The target is a bacterial phage tail protein, with this sequence: MELREKQGLAGVLTIELLDTGGALMERRHVPNLITTAGKQLLASLLMGKADALPTRWAIAVGTGTSQPQSLDTALGTKVDEATDTTPKVEVVSRGDGTSQVRATVTAILPALTQPGVQPLTEAGIQITLGGATPVLFNRVRFEEVNRGPNMVMKMTWEISF

The starting design is a 63-residue minibinder: DSVTFTRGENTATIRVEMSDGRVNISTFVLDEENQILWKYVELYDPEGNLVEEMVKRIPLSPQ

Structure prediction before any mutation:
């Protein structure tokens, strides 16, 4: 018997900037840090021990430059967010004969309504349970992605477990 | 593929039966006292033999 799967709790953000016609302008794939609060929430939900169920899933973005830390509870400088009302869970087969469960959160930030750019450097999934303050599940920092007025930003965050 | 989720006391199991007949069973076990979430993965071939397994420790508190 051989141990071949080295799965852990992992996440990757895909950022796509699309022009007004839907054509791809820029794409990034960025691995993230899942916070201590995120891991604790996941465990509580898996075991049926959470005080409330998730009611809102958002991808928040910001301009903060600090490195992600496990104890982060917020982005460095949050500037916007977009909600995913239909997060999905699927099973994906890997090419090496293994499989994983993947949760996907997808959100779209619309074009800016004012001229200029928003130089985004961070993102994180925020999960709201009932009426409580959102939990920051994960955080990523990346080289500037310039959000502008003639593009939309599609964010696809895949969490494997 | 087909996916089955079952829950026990401090356990949660995700069973995936793949189209080629292999079965992946991922079991999460909560050690509440030590604040550790254990992840166990078992892969079975189409004949039902265990061919791969993995264990991962996921701490739930800073250490």
């Amino acid at each position: 018997m051989e141990l071949r799967e080295k799965q852990g709790l992992a996440g990757v953000l895909t950022i796509e900037l699309l022009d007004t016609g839907g054509a791809l302008m820029e794409r990034r794939h960025v691995p993230n840090l899942i916070t201590t609060a995120g891991k604790q929430l996941l465990a509580s939900l898996l075991m049926g021990k959470a005080d409330a169920l998730p009611t809102r899933w958002a991808i928040a973005v910001g301009t903060g430059t600090s490195q992600p830390q496990s104890l982060d509870t917020a982005l460095g400088t949050k500037v916007d967010e977009a909600t995913d009302t239909t997060p999905k869970v699927e099973v994906v087969s890997r090419g090496d004969g293994t499989s994983q469960v993947r949760a996907t959160v997808t959100a779209i930030l619309p074009a800016l309504t004012q001229p200029g750019v928003q130089p985004l450097t961070e993102a994180g999934i925020q999960i709201t349970l009932g009426g409580a303050t959102p939990v920051l599940f994960n955080r990523v920092r990346f080289e500037e992605v310039n959000r502008g007025p003639n593009m939309v930003m599609k964010m696809t965050w895949e969490i494997s477990f | 593929d087909s996916v089955t989720f079952t829950r026990g006391e401090n356990t949660a199991t995700i069973r995936v039966e793949m189209s080629d007949g292999r079965v992946n069973i991922s079991t999460f076990v909560l050690d509440e006292e030590n604040q550790i979430l254990w992840k166990y993965v078992e892969l079975y071939d189409p004949e039902g033999n265990l061919v791969e397994e993995m264990v991962k420790r996921i701490p739930l508190s800073p250490q």

The site spans a helical stretch of the target, including K39, Q40, A43, L46 and M47, and a neighboring strand region, including V91, S93, T98, S99 and V101. Loops add G8, K49, L71 and D96. All structures and binding effects here are inferred by computation, not observed in experiments. Each trial mutates the binder and is compared with the baseline, the best design up to that point.

## Trial 1: positions 5 and 32

What happens with F to Y at position 5 and E to F at position 32? The binder's F5, on its first strand, only grazes target L46, while its loop residue E32 forms a salt bridge with target K49.

The variant underperforms in silico, and its placement on the target is uncertain. Phenylalanine cannot pair with lysine's charge, which is a plausible cost, but the new hydroxyl at position 5 may also contribute.

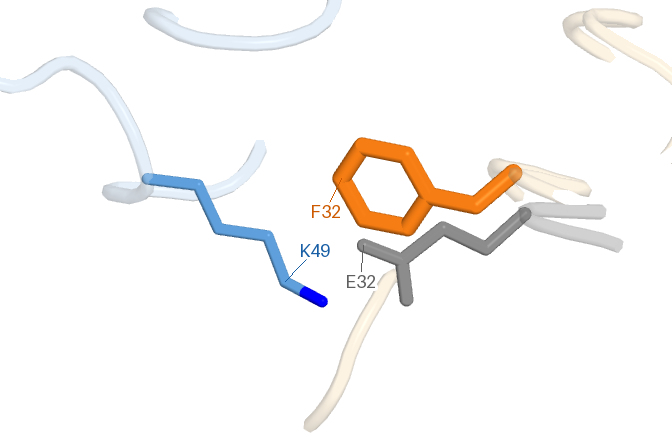
E to F at position 32 near target K49, overlaid on the baseline pose, with the old side chain gray, the new one orange and target residues blue. These views use one predicted model apiece and draw its polar contacts as dashes; some don't hold up in repeat predictions, and the text doesn't count them.

## Trial 2: positions 52 and 60

How does the design respond to E to R at position 52 and L to Y at position 60? E52, on the binder's fifth strand, brushes target R4 and T98. Loop residue L60 rests against target K39, Q40 and A43, with a backbone hydrogen bond to Q40.

It is predicted to bind worse, and no reliable pose emerges. One mutation reverses a charge and the other enlarges a well-packed side chain; this trial cannot separate them.

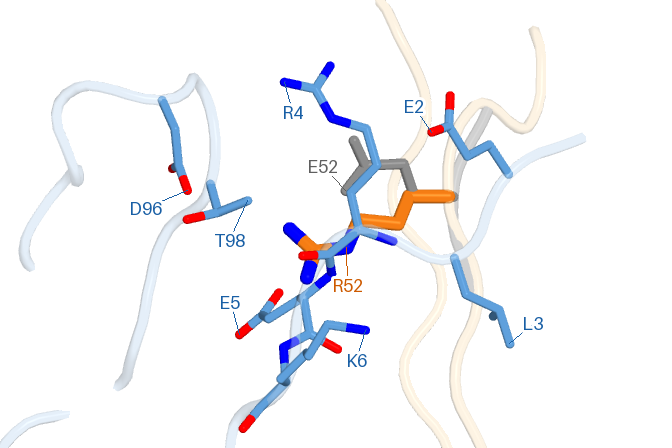
E to R at position 52, overlaid on the baseline pose near target R4, D96 and T98.

## Trial 3: positions 10 and 59

What follows from N to D at position 10 and P to D at position 59? The binder's loop residue N10 hydrogen-bonds to target K49, and P59, on the fifth strand, hardly reaches target K39.

The pair outperforms the baseline in silico and is carried forward. D10 forms a salt bridge with K49, D59 remains at the fringe of K39, and binder M54 loses contact with target Q7. Turning a neutral hydrogen bond into a charge pair is the likelier benefit, though neither mutation is tested alone.

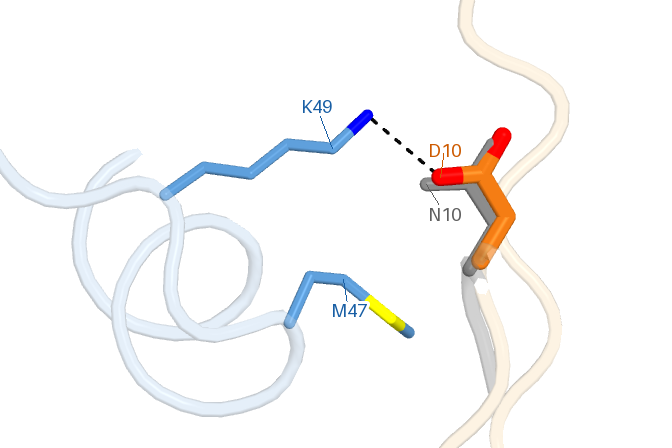
N to D at position 10, with target M47 and K49.

## Trial 4: positions 43 and 60

What about L to I at position 43 together with L to Y at position 60? L43, on the binder's fourth strand, skims target G97 and T98, and L60 lies against target K39, Q40 and A43.

Predicted binding is far worse, with no dependable placement. Tyrosine at 60 is shared with trial 2, which makes it a suspect, although isoleucine's branching could also disturb the strand.

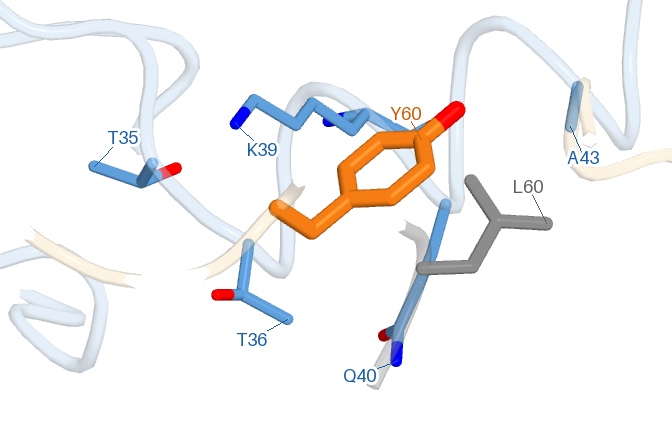
L to Y at position 60, overlaid on the baseline pose near target K39, Q40 and A43.

## Trial 5: position 5

What does F to V at position 5 do alone? The binder's phenylalanine makes only a glancing contact with target L46.

This variant underperforms in silico and cannot be positioned with confidence. So light a contact does not explain the loss. The ring may instead support the binder's own structure, which would also be compatible with the tyrosine result in trial 1.

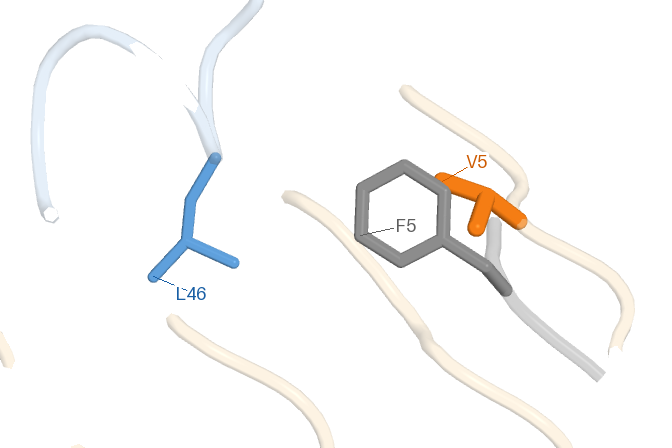
F to V at position 5, with target L46.

## Trial 6: positions 60 and 62

How do L to I at position 60 and P to D at position 62 fare? L60 sits on the target helix at K39, Q40 and A43, and P62, near the binder's end, touches target L71.

The design is predicted to bind worse, and its pose is unresolved. Isoleucine branches closer to the backbone than leucine and may fit the helix less well. Aspartate also brings charge to a hydrophobic neighbor, so either could be responsible.

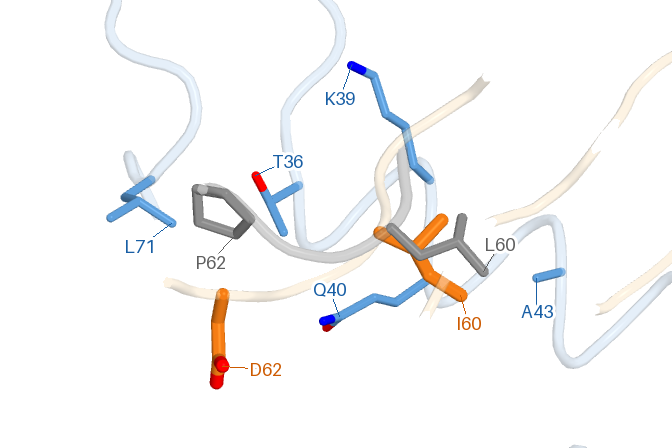
L to I at position 60 and P to D at position 62, with target K39, Q40, A43 and L71.

## Trial 7: positions 7 and 56

What is the effect of R to Y at position 7 and K to Q at position 56? R7, on the binder's first strand, hydrogen-bonds to the backbone of target L45 and L46 and lies against M47 and G48. K56, on the fifth strand, touches target E5.

The variant underperforms badly in silico, without a trustworthy pose. Arginine can donate hydrogen bonds to the carbonyls exposed at a helix end, an arrangement tyrosine is unlikely to reproduce. Removing the positive charge near E5 may matter too.

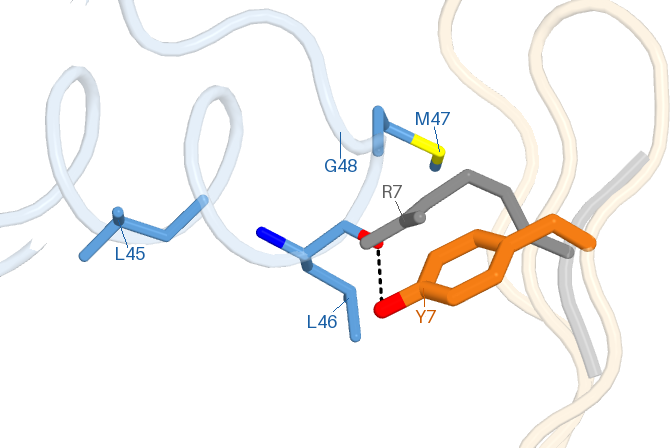
R to Y at position 7, with target L45, L46, M47 and G48.

## Trial 8: position 56

What comes of K to F at position 56? The binder's lysine lies against target E5 without forming a salt bridge.

The mutant is predicted to bind far better and becomes the baseline. F56 nestles against target K6, Q7, G8 and T98, although binder R22 loses its hydrogen bond to the backbone of target G97. Glycine leaves the main chain exposed, and a flat ring probably covers this surface better than a flexible, charged lysine. This time the gain belongs to a single mutation.

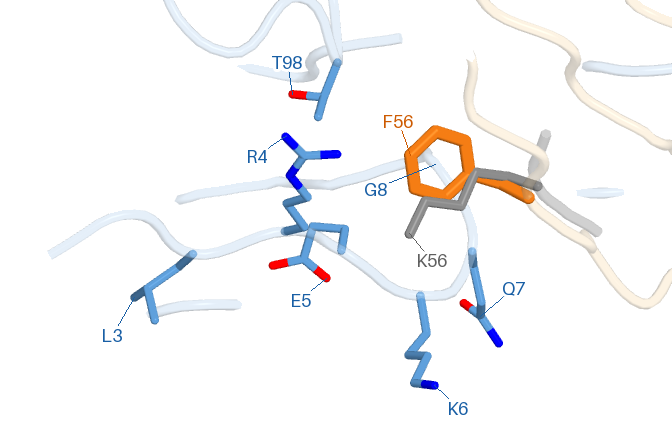
K to F at position 56, with target K6, Q7, G8 and T98.

## Trial 9: positions 52 and 60

On this baseline, what results from E to R at position 52 and L to Y at position 60? Binder E52 now grazes target R4 and D96, while L60 keeps its place on target K39, Q40 and A43.

The pair underperforms by a wide margin in silico, again with no settled pose. F56 evidently does not compensate, and the two mutations remain entangled.

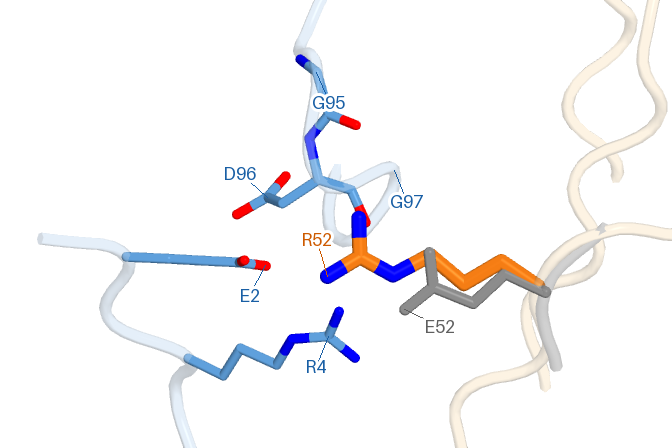
E to R at position 52, overlaid on the baseline pose near target R4, D96 and G97.

## Trial 10: position 60

What does L to Y at position 60 do by itself? The binder's leucine contacts target K39, Q40 and A43, and its backbone hydrogen-bonds to Q40.

The design is predicted to bind far worse, and its position on the target is in doubt. The helix surface probably suits leucine's particular shape, with too little room for a long ring bearing a hydroxyl. Tyrosine alone could thus account for trials 2, 4 and 9, which say little about its partner mutations.

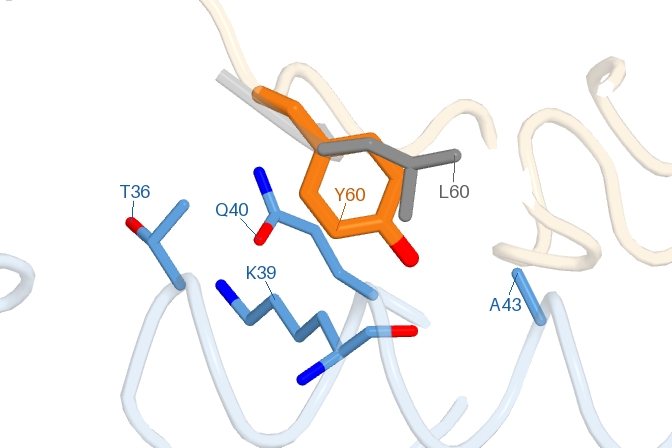
L to Y at position 60, overlaid on the baseline pose near target T36, K39, Q40 and A43.

## Trial 11: positions 32 and 60

What if E to D at position 32 accompanies L to Y at position 60? Binder E32 pairs with target K49, and L60 leans on the target helix around Q40.

In silico, this underperforms heavily and yields no convincing pose. Aspartate keeps the charge with a shorter reach, but its effect cannot be read beside a tyrosine that is so costly alone.

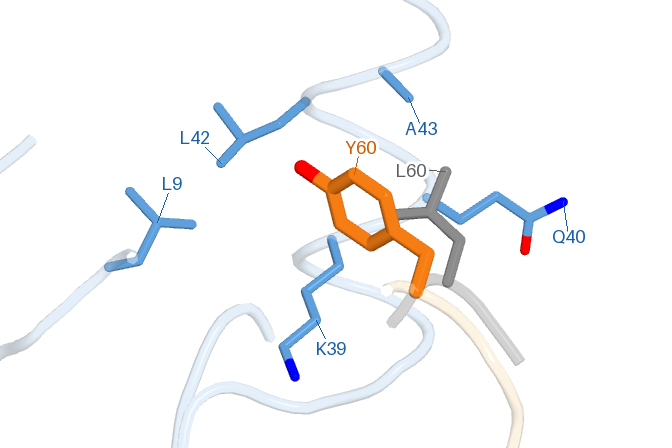
L to Y at position 60, with target K39, Q40, L42 and A43.

## Trial 12: position 30

How does L to W at position 30 turn out? L30, on the binder's third strand, rests on target M47.

The variant is predicted to bind worse. W30 spreads across target A43, S44, M47 and K49, and new contacts appear elsewhere, including binder I58 with target L9. However, binder E32 loses its salt bridge to K49, and binder V3 leaves target V91. The bulky ring may shift the interface, showing that broader contact need not mean a better fit.

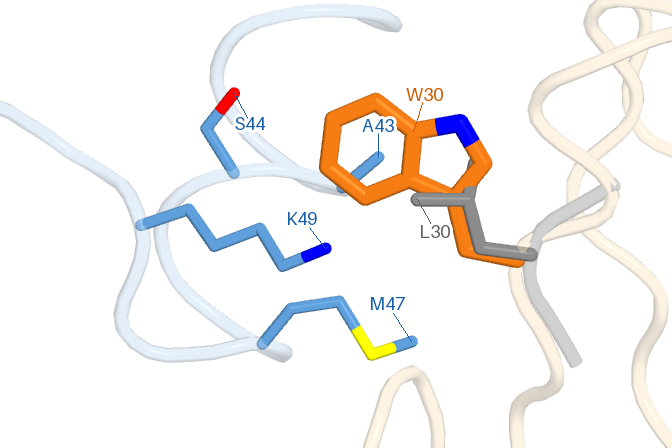
L to W at position 30, with target A43, S44, M47 and K49.

## Trial 13: positions 18 and 52

What do M to K at position 18 and E to R at position 52 bring? M18, on the binder's second strand, scarcely touches target S93, and E52 is at the margin of target R4 and D96.

This combination outperforms the baseline in silico and replaces it. K18 hydrogen-bonds to target S93, S99 and the backbone of G97. R52 hydrogen-bonds to the backbone of target D96 and lies along D96 and T98. Binder N24 also gains a hydrogen bond to the S99 backbone, while binder I14 leaves target V101. Long donor side chains seem to suit this oxygen-rich patch, though the credit cannot be divided between them.

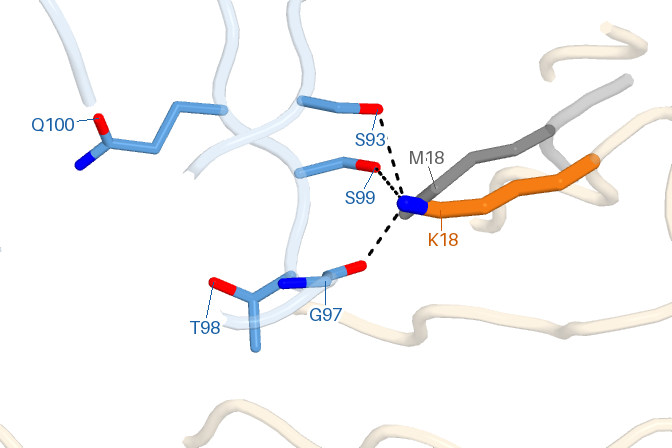
M to K at position 18, with target S93, G97 and S99.

## Trial 14: positions 28 and 59

Where do F to G at position 28 and D to R at position 59 lead? F28, on the binder's third strand, presses against target L46 and F161, and D59 only skirts target K39.

Predicted binding falls sharply, and the pose becomes unreliable. Glycine removes a hydrophobic side chain and can destabilize a strand, which is the likelier cause. Arginine near the positive K39 may add to the penalty.

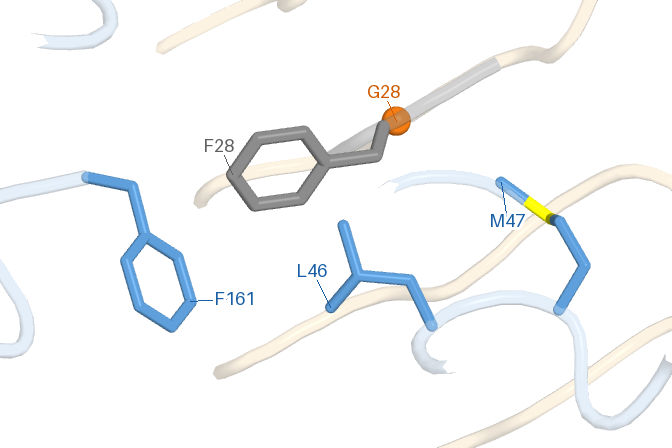
F to G at position 28, overlaid on the baseline pose near target L46, M47 and F161.

## Trial 15: positions 7 and 18

What changes with R to L at position 7 and K to Q at position 18? Binder R7 hydrogen-bonds to the backbone of target L45 and L46, and K18 to target S93, S99 and the G97 backbone.

The design underperforms in silico. L7 touches only M47, and Q18 retains just the bond to G97. Binder A12 picks up contact with target M47, but that apparently does not offset the lost hydrogen bonds. Either mutation could contribute.

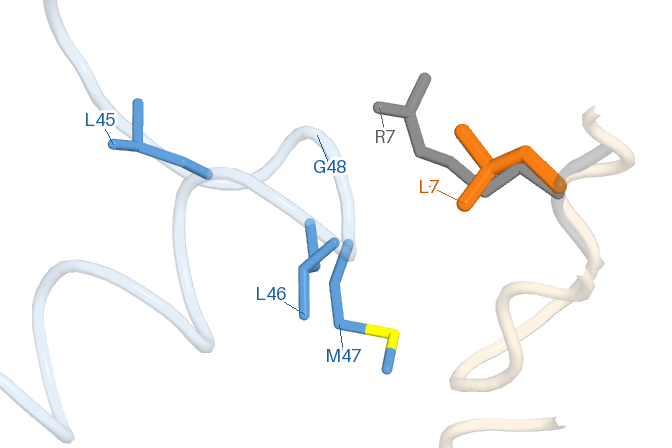
R to L at position 7, with target L45, L46, M47 and G48.

## Trial 16: positions 28 and 37

What is the result of F to A at position 28 and L to F at position 37? Binder F28 covers target L46 and F161, while L37, on the fourth strand, meets target A43.

The variant is predicted to bind far worse. A28 hardly reaches L46 and M47, and although F37 extends over A43, L46 and M47, nothing replaces the ring's contact with F161. Binder R7 loses its bond to the target L45 backbone, and binder R52 comes close to the like-charged target R4. Together with trial 14, this suggests that position 28 needs bulk, although neither trial isolates it.

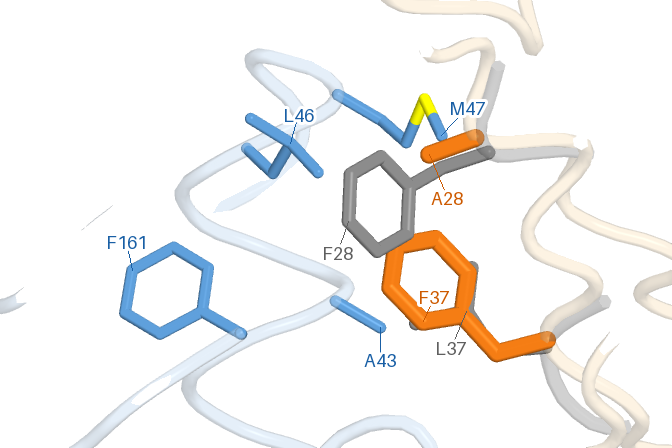
L to F at position 37 and F to A at position 28, with target A43, L46, M47 and F161.

## Trial 17: position 62

What happens with P to K at position 62? The binder's proline touches target L71.

Predicted binding is about the same, so the baseline stays. K62 also touches L71, perhaps through its hydrocarbon stem. This position seems not to require proline, which casts a little more suspicion on isoleucine at 60 in trial 6 without clearing aspartate.

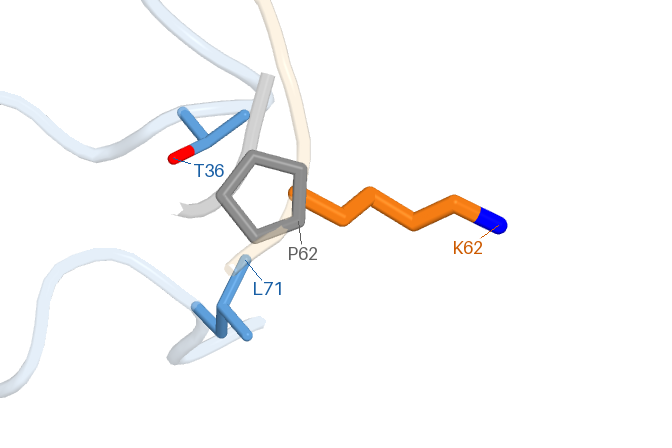
P to K at position 62, with target T36 and L71.

## Trial 18: positions 16 and 54

How do V to I at position 16 and M to H at position 54 compare with the baseline? V16, on the binder's second strand, contacts target V91 and S99, and M54, on the fifth, lies against target T98.

The two designs perform about equally in silico, and the mutations are not kept. I16 holds V91 but leaves S99, while H54 trades T98 for a hydrogen bond to target D96. Binder I14 regains target V101, but binder K18 loses its bond to target S93. Gains and losses plausibly cancel.

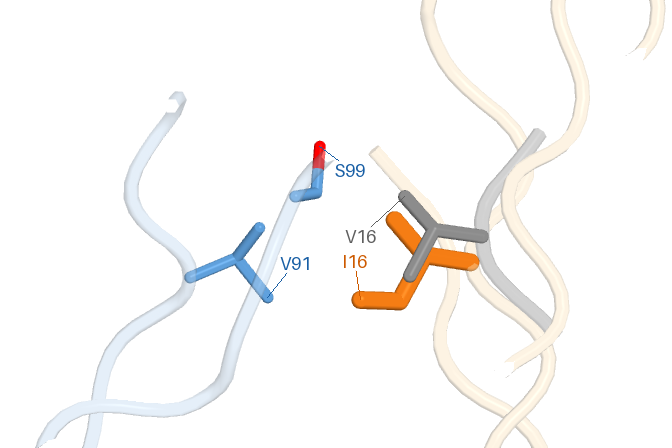
V to I at position 16, with target V91 and S99.

## What the target wants

The best design overall comes from trial 13: DSVTFTRGEDTATIRVEKSDGRVNISTFVLDEENQILWKYVELYDPEGNLVREMVFRIDLSPQ

It carries N to D at position 10, M to K at 18, E to R at 52, K to F at 56 and P to D at 59. It is predicted to bind far better than the starting design, with a confidently modelled interface.

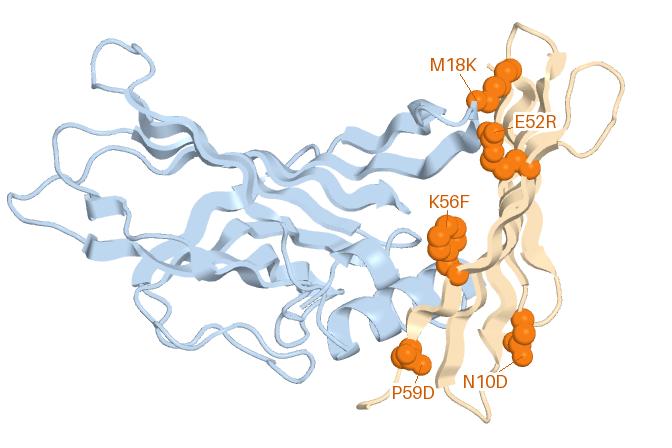
The final complex, with the target pale blue, the binder pale orange and side chains that differ from the start as orange spheres.

The clearest predictions favor an aromatic ring at binder position 56, against target Q7 and G8, and leucine at 60, against target K39, Q40 and A43. They also support a large hydrophobic residue at 28 for target L46 and F161, leucine at 30 for target M47, and keeping the binder's F5.

For polar contacts, the predictions favor arginine at binder position 7 for the backbone of target L45 and L46, acidic residues at 10 and 32 for target K49, and long donors at 18 and 52 for target S93, S99, G97 and D96. These preferences rest mostly on paired mutations and are less certain. Positions 16, 54 and 62 tolerate the substitutions in the last two trials.

The predictions argue against tyrosine at 60, tryptophan at 30 and valine at 5 and, more tentatively, against shrinking the side chain at 28 or giving up the hydrogen bonds at 7 and 18.